# A minibinder interface on a Bacillaceae thioredoxin family protein

An aspartate flanked by a serine and a leucine is the most distinctive residue of this site on a thioredoxin family protein from Bacillaceae, placing a negative charge at the edge of a hydrophobic helical surface. Here a 73-residue minibinder is varied against that surface. All structures and binding effects described are computed, not measured.

Target sequence: MREISRHQLIQMLGSQVGVSFIYFYSPFCGTCKLATKMLGVILSDLCPTLQINKCNINGVPDVAQSLKIKSVPLLLILKHGEIVEEIYAFRSIEHLNKILEQY

Starting binder: FNAREREVLAKARAFIRRNTRDPIEYRLLMDLARQLIARFARRRRRRGHHGDDDDDYRRLLRQILRAFRRFLA

The two are predicted to dock like this:
């Protein structure tokens, strides 16, 4: 997964083209370790052509507030400039894979 | 799952039991194994009968164990 800056995040949120995947995390979040591993194996073994951008939420407190992010981990899916998925409960690899394979 | 696919899953389960005591990791790795086996089964149906079946299932198991090691790393 590629780490993105605040500037890159704002560019993605303003984009009206394509599909973007943004994973919000914190290094101080225990459950984010597992969420990162789950996304890692999905990208390596199930969806190898997919690109997920990761963003440390502690570097974007204003954006987190504007988007009303309740907690991390969060997987955000943008399509044509619109938020189409807000996934807080990663649940299982099957659950995530079914959502991700739609795109 | 057919008998060969269940055999692959059992071998994957044995690996998981040896390599983690965390019930959450156990559940997630079993889930990953099932997803990889299901994808293999779908590809095999499209392909029909071609090649050595034992080699196909050995490659599937190796793929599953590589994914497990990646997860556990």
């Amino acid at each position: 997964m590629r780490e993105i800056s605040r500037h890159q995040l704002i560019q993605m949120l303003g984009s009206q083209v394509g599909v973007s995947f943004i994973y919000f995390y914190s290094p101080f979040c225990g459950t984010c370790k597992l969420a990162t591993k789950m996304l890692g194996v999905i990208l390596s073994d199930l969806c190898p052509t997919l690109q997920i951008n990761k963003c440390n939420i502690n570097g974007v407190p204003d954006v987190a507030q504007s988007l009303k992010i309740k907690s991390v981990p969060l997987l955000l899916i943008l399509k044509h400039g619109e938020i189409v998925e807000e996934i807080y409960a990663f649940r299982s690899i099957e659950h995530l894979n079914k959502i991700l394979e739609q795109y | 799952f057919n008998a060969r696919e269940r055999e692959v899953l059992a071998k994957a389960r044995a690996f998981i039991r040896r390599n983690t005591r965390d019930p959450i990791e156990y559940r997630l790795l079993m889930d990953l194994a099932r997803q990889l086996i299901a994808r293999f089964a779908r590809r095999r149906r499209r392909r029909g009968h071609h090649g050595d079946d034992d080699d196909d299932y050995r490659r599937l198991l190796r793929q599953i164990l590589r994914a497990f090691r990646r997860f556990l790393a």

The aspartate is the target's Asp45, and the hydrophobic surface comprises its Leu34, Met38, Val41, Leu46 and Ile93. The binder's second helix lies across these residues, while its third runs past the target's Lys37, Ser44 and Asp45. Each mutant is made from, and compared with, the baseline, meaning the best design so far.

## The hydrophobic surface and its borders

As a result of changing leucine 36 to asparagine in the binder's second helix, much predicted affinity is lost. Leu36 rests against the target's Asp45 and Leu46, whereas the mutant cannot be placed reliably on the target. A polar amide is probably a poor cover for the target's leucine.

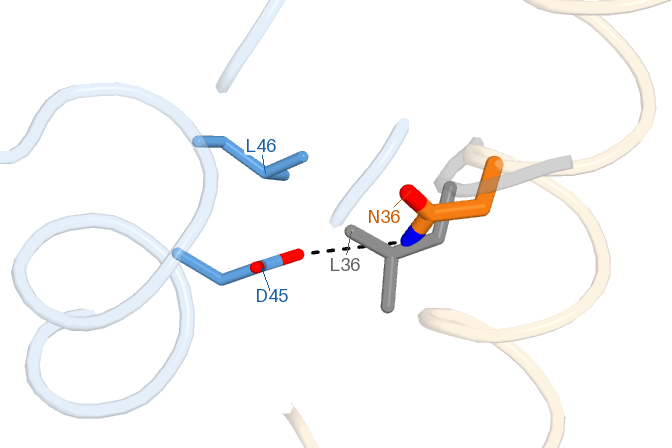
Leucine 36 to asparagine beside the target's Asp45 and Leu46, with the old side chain gray, the new one orange and target residues blue. Here and below, any dashes link polar atoms that lie close in one sampled model; the text counts only contacts that most of the models share.

The mutant combining glutamate 25 to aspartate with alanine 73 to leucine is predicted to bind less tightly than the baseline. Both original residues only graze the target's Lys37. Asp25 forms a salt bridge with it, while Leu73, at the chain's end, makes no lasting contact. Elsewhere, the binder's Leu32 reaches target Asp45, but Leu28 leaves target Met38 and Asp31 loses its hydrogen bond to the backbone of target Glu94. These losses may outweigh the new charge pair.

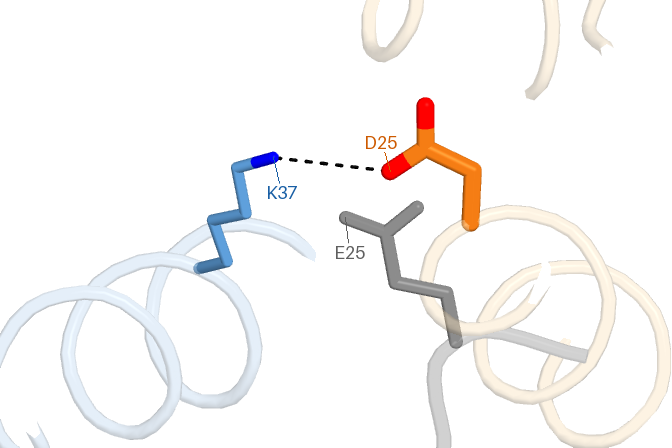
Glutamate 25 to aspartate, with the target's Lys37.

Judged against the baseline, changing glutamate 25 to arginine, leucine 32 to glutamate and phenylalanine 71 to tyrosine confers greatly diminished predicted binding. No dependable complex emerges. In the baseline, the binder's Leu32 sits on the target's Val41, Leu46 and Ile93, and Phe71, in the third helix, lies against target Lys37 and Val41. A charge at 32, a hydroxyl at 71 and an arginine near the target's lysine could each be unfavorable, but their effects cannot be separated.

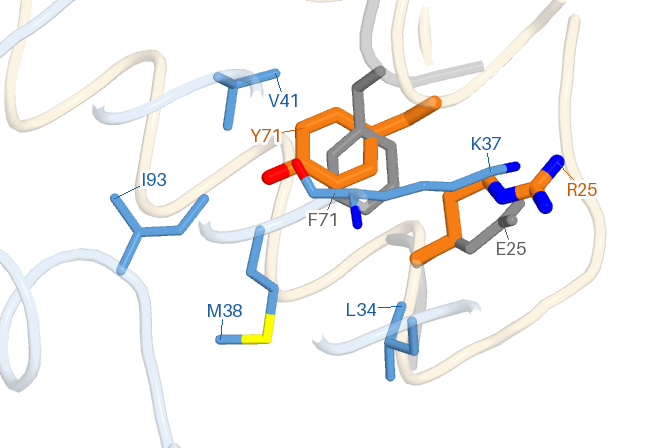
Phenylalanine 71 to tyrosine and glutamate 25 to arginine, overlaid on the earlier design's pose, with the target's Leu34, Lys37, Met38, Val41 and Ile93.

Changing leucine 32 to methionine and leucine 72 to valine sharply reduces predicted binding. The mutant's position on the target is uncertain. Flexible methionine may fill the hydrophobic site less well than leucine. The binder's Leu72 only brushes target Lys37, but valine is a weaker helix former and could also contribute.

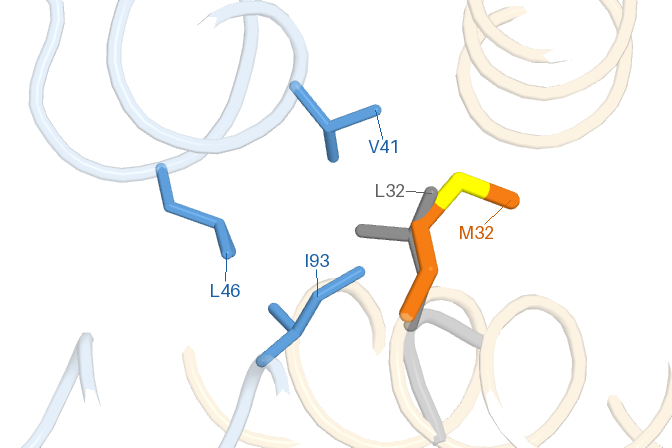
Leucine 32 to methionine, with the target's Val41, Leu46 and Ile93.

Changing aspartate 31 to leucine produces far looser predicted binding than the baseline. The binder's Asp31 hydrogen-bonds to the backbone of the target's Ile93 and Glu94, despite the like charge on Glu94. Leucine cannot make these bonds, and the mutant finds no settled placement. Backbone recognition thus appears to matter more than relief of the repulsion.

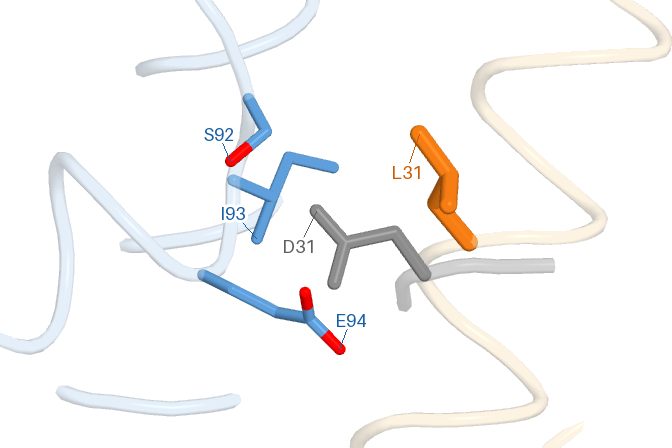
Aspartate 31 to leucine, with the target's Ser92, Ile93 and Glu94.

The combination of alanine 3 to glycine, methionine 30 to aspartate and phenylalanine 71 to leucine amounts to a severe downgrade in predicted binding. No reliable complex is obtained. Of the original residues, only Phe71 steadily touches the target, so loss of its broad ring is a plausible cause, although the other changes could affect the binder's fold.

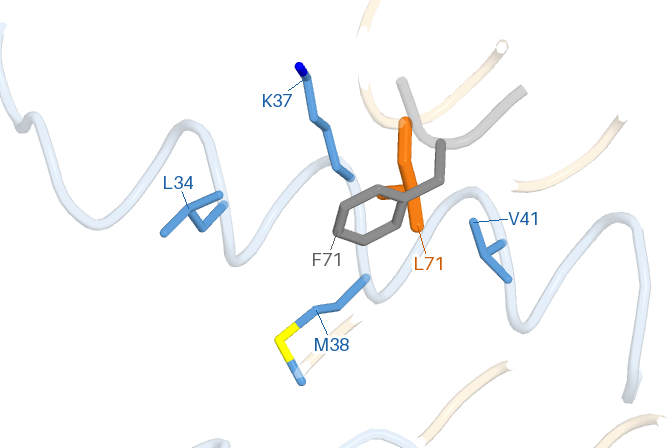
Phenylalanine 71 to leucine, with the target's Leu34, Lys37, Met38 and Val41.

## The helix end at the target's Leu46

As a result of changing arginine 39 to lysine, predicted affinity is gained. The binder's Arg39 hydrogen-bonds to the backbone of the target's Asp45 and Leu46, while lysine keeps only the bond to Leu46. The contacts do not explain the gain, though a compact amine may suit this helix end better than a broad guanidinium. Lys39 is carried forward.

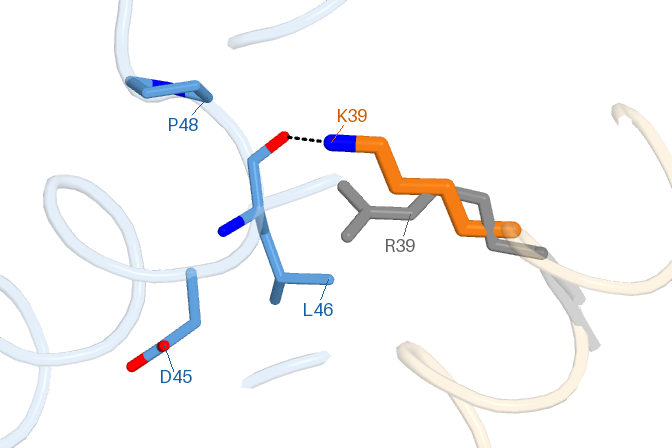
Arginine 39 to lysine, with the target's Asp45, Leu46 and Pro48.

The mutant with tyrosine 26 to isoleucine, methionine 30 to aspartate and leucine 36 to valine is predicted to bind more tightly than the baseline. Positions 26 and 30 make no steady target contact before or after. Val36 releases the target's Asp45 but stays on Leu46, retaining the nonpolar character that asparagine lacks.

Around it, the binder's Lys39 settles against target Leu46, while Gln63 and Arg70 gain hydrogen bonds to target Asp45 and Ser44, respectively. Close contact loosens between Leu32 and target Leu46, Ala67 and target Asp45, and Arg70 and target Ser44. No single change can take the credit, and all three enter the baseline.

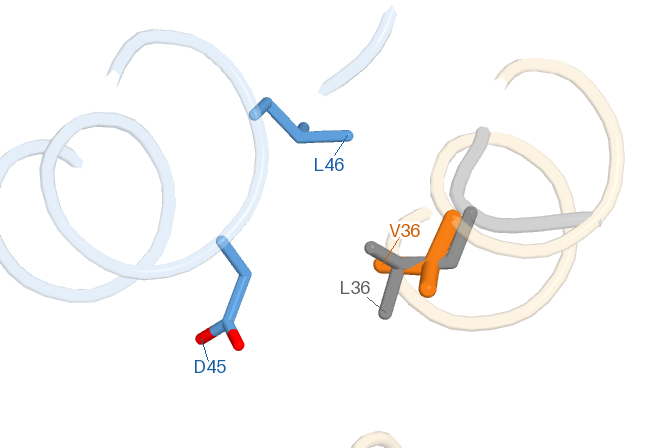
Leucine 36 to valine, with the target's Asp45 and Leu46.

## The second and third helices across the site

Judged against this baseline, changing glutamine 35 to arginine and phenylalanine 71 to isoleucine confers much weaker predicted binding. The binding arrangement becomes uncertain. In the baseline, the binder's Gln35 lies between the target's Leu46 and Glu94, and Phe71 now spans target Leu34, Lys37, Met38 and Val41. Isoleucine probably cannot cover that surface, though the arginine may share responsibility.

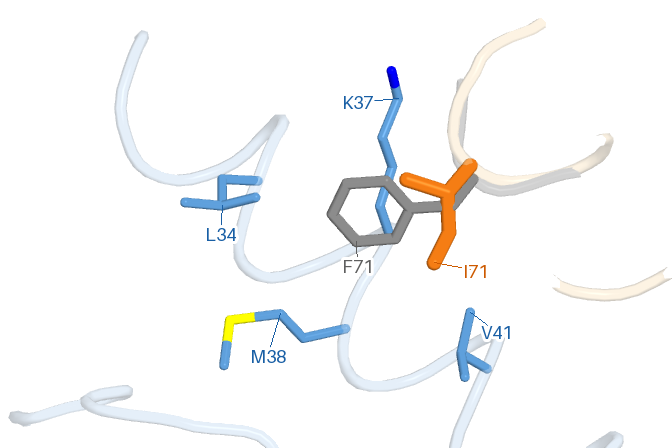
Phenylalanine 71 to isoleucine, with the target's Leu34, Lys37, Met38 and Val41.

Changing glutamine 35 to serine and leucine 72 to phenylalanine greatly reduces predicted binding. The mutant has no convincing placement. Serine is probably too short to bridge the target's Leu46 and Glu94, and a bulky ring at 72 may disturb the third helix near target Lys37.

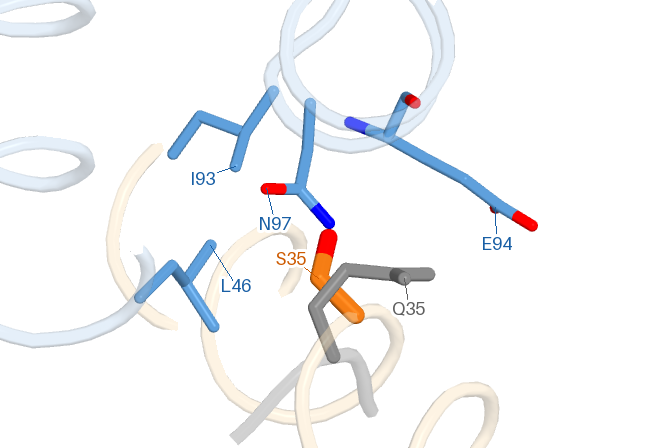
Glutamine 35 to serine, with the target's Leu46, Ile93, Glu94 and Asn97.

Changing valine 36 to alanine and alanine 67 to glycine produces far looser predicted binding than the baseline. Again the complex is poorly defined. Ala36 offers the target's Leu46 less nonpolar surface, consistent with a need for some hydrophobic bulk here. Glycine may also weaken the third helix where it skims target Val41 and Asp45.

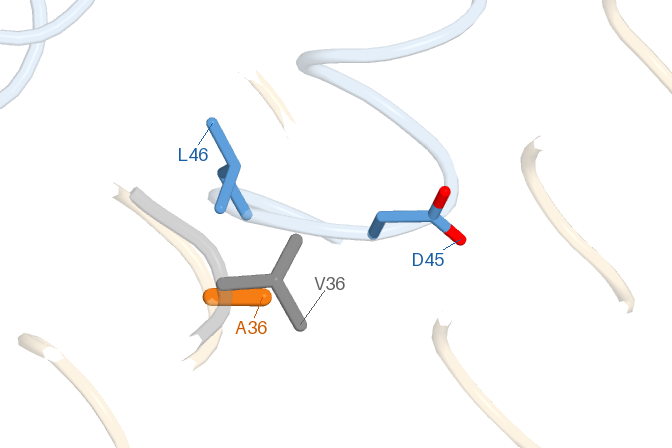
Valine 36 to alanine, with the target's Asp45 and Leu46.

## The first helix and the binder's chain ends

Changing glutamate 5 to glycine is essentially neutral for predicted binding. Neither residue steadily contacts the target from this early position in the first helix, which probably explains the tolerance. The baseline keeps Glu5.

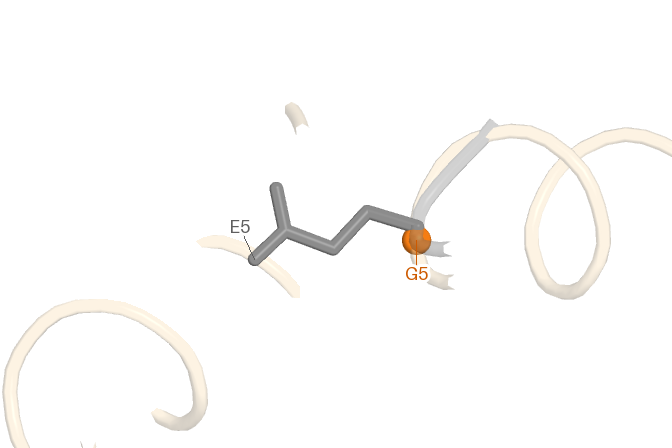
Glutamate 5 to glycine, with no target residue near enough to draw.

As a result of changing leucine 32 to tyrosine, arginine 70 to asparagine and alanine 73 to histidine, a great deal of predicted affinity is lost. Tyr32 keeps the leucine's contacts with the target's Val41 and Ile93, reaches Leu46 and hydrogen-bonds to Asp45, which the binder's Lys39 and Gln63 also engage in new ways. However, Asn70 gives up the salt bridge to target Asp45 and the hydrogen bond to Ser44. The backbone bond from position 73 to target Lys37 disappears, and the binder's Phe71 withdraws from target Leu34 and Met38. The added contacts apparently cannot compensate for a loosened third helix.

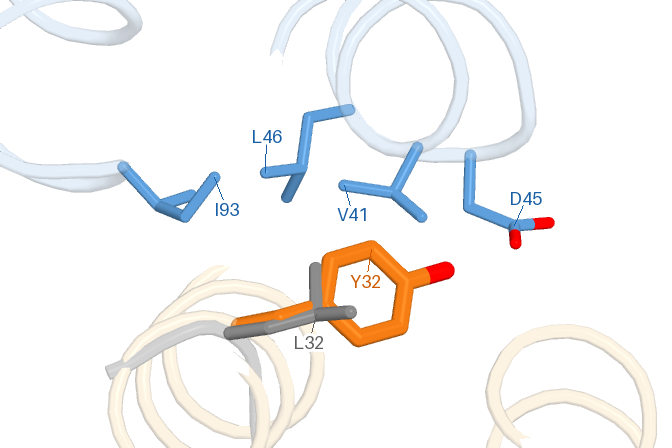
Leucine 32 to tyrosine, with the target's Val41, Asp45, Leu46 and Ile93.

Taken alone, the leucine 72 to valine mutant is predicted to bind less tightly than the baseline. Either residue only skirts the target's Lys37, but the binder's Phe71 and Ala73 lose their backbone hydrogen bonds to it. Gln63 also releases target Asp45, while Ala67 and Arg70 close on target Asp45 and Ser44. The β-branched valine may distort the helix's last turn. It could therefore account for part of the earlier loss alongside Met32.

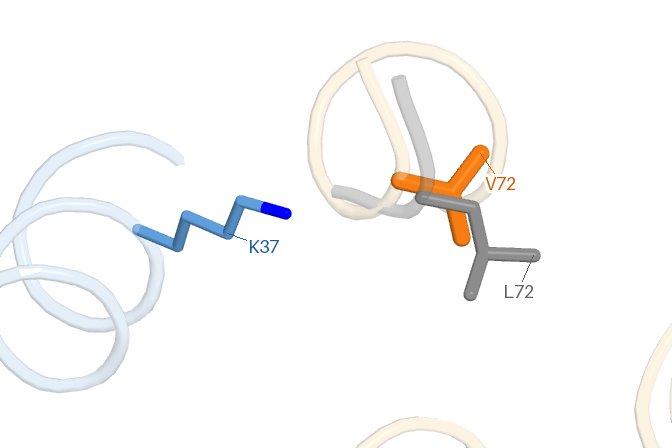
Leucine 72 to valine, with the target's Lys37.

Judged against the baseline, changing phenylalanine 1 to methionine and isoleucine 64 to valine confers improved predicted binding. Neither position steadily touches the target, before or after. The binder's Ala67 and Arg70 move against target Asp45 and Ser44, the hydrogen bonds from Gln63 and Arg70 to those residues lapse, and Lys39 eases off target Leu46. Similar shifts accompany Val72, so they do not explain the gain. Both changes are retained.

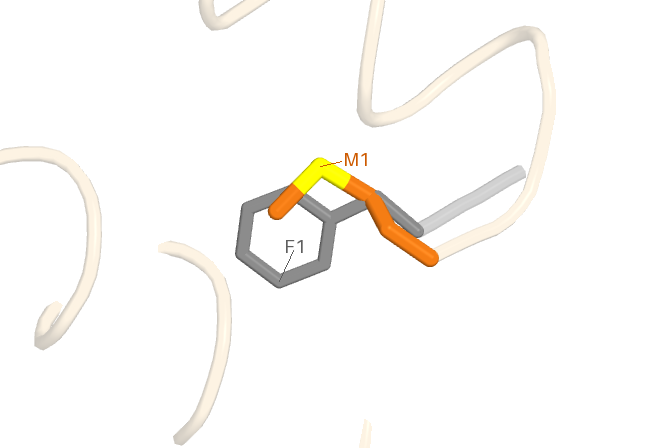
Phenylalanine 1 to methionine, with no target residue near enough to draw.

## The target's acidic residues

Changing glutamine 35 to arginine and arginine 70 to asparagine substantially reduces predicted binding. Arg35 keeps the glutamine's contacts with the target's Leu46 and Glu94 and adds a salt bridge to Glu94. Asn70, however, abandons target Ser44 and the salt bridge with Asp45. Both Asn70 mutants lose this charge pair and fare poorly, suggesting that it matters, although neither Asn70 nor Arg35 is tested alone.

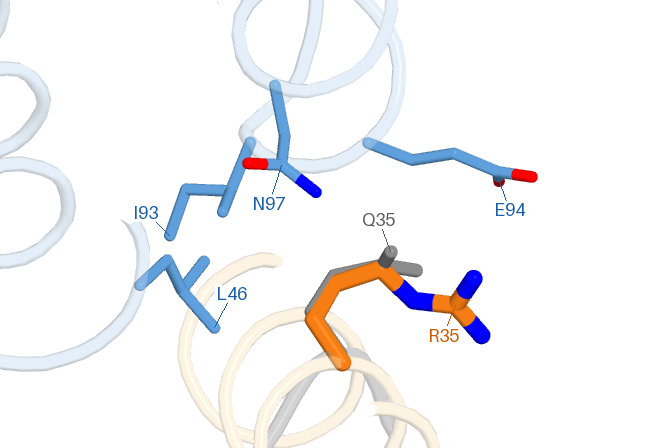
Glutamine 35 to arginine, with the target's Leu46, Ile93, Glu94 and Asn97.

## What the target asks of a binder

The best design overall carries Met1, Ile26, Asp30, Val36, Lys39 and Val64. It is predicted to bind far better than the starting binder, through a confidently modelled interface.

Final binder: MNAREREVLAKARAFIRRNTRDPIEIRLLDDLARQVIAKFARRRRRRGHHGDDDDDYRRLLRQVLRAFRRFLA

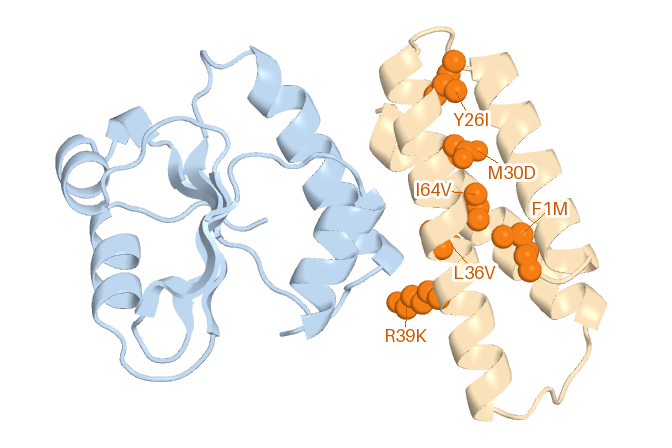
The final complex, with the target pale blue, the binder pale orange and side chains that differ from the start as orange spheres.

The predictions favor a hydrophobic center, with binder Leu28 on the target's Leu34 and Met38, Leu32 on its Val41 and Ile93, and Phe71 on its Lys37, Met38 and Val41. Around this center they favor Asp31 against the backbone of target Ile93 and Glu94, Gln35 between target Leu46 and Glu94, and Lys39 at the backbone of target Leu46. The binder's Arg70 pairs with target Asp45 and Arg42 with target Glu101, while the small Ala67 fits beside target Asp45. Binder position 36 appears to suit leucine or valine, although Val36 is not among the final design's main contacts.

The clearest changes to avoid in the binder are asparagine at 36, leucine at 31 and valine at 72, each predicted to weaken binding on its own. Replacing Leu32, Gln35, Arg70 or Phe71 is also disfavored, though that evidence comes only from combined changes. Throughout, the predictions favor keeping the hydrophobic center and its polar anchors over adding a new salt bridge at their expense.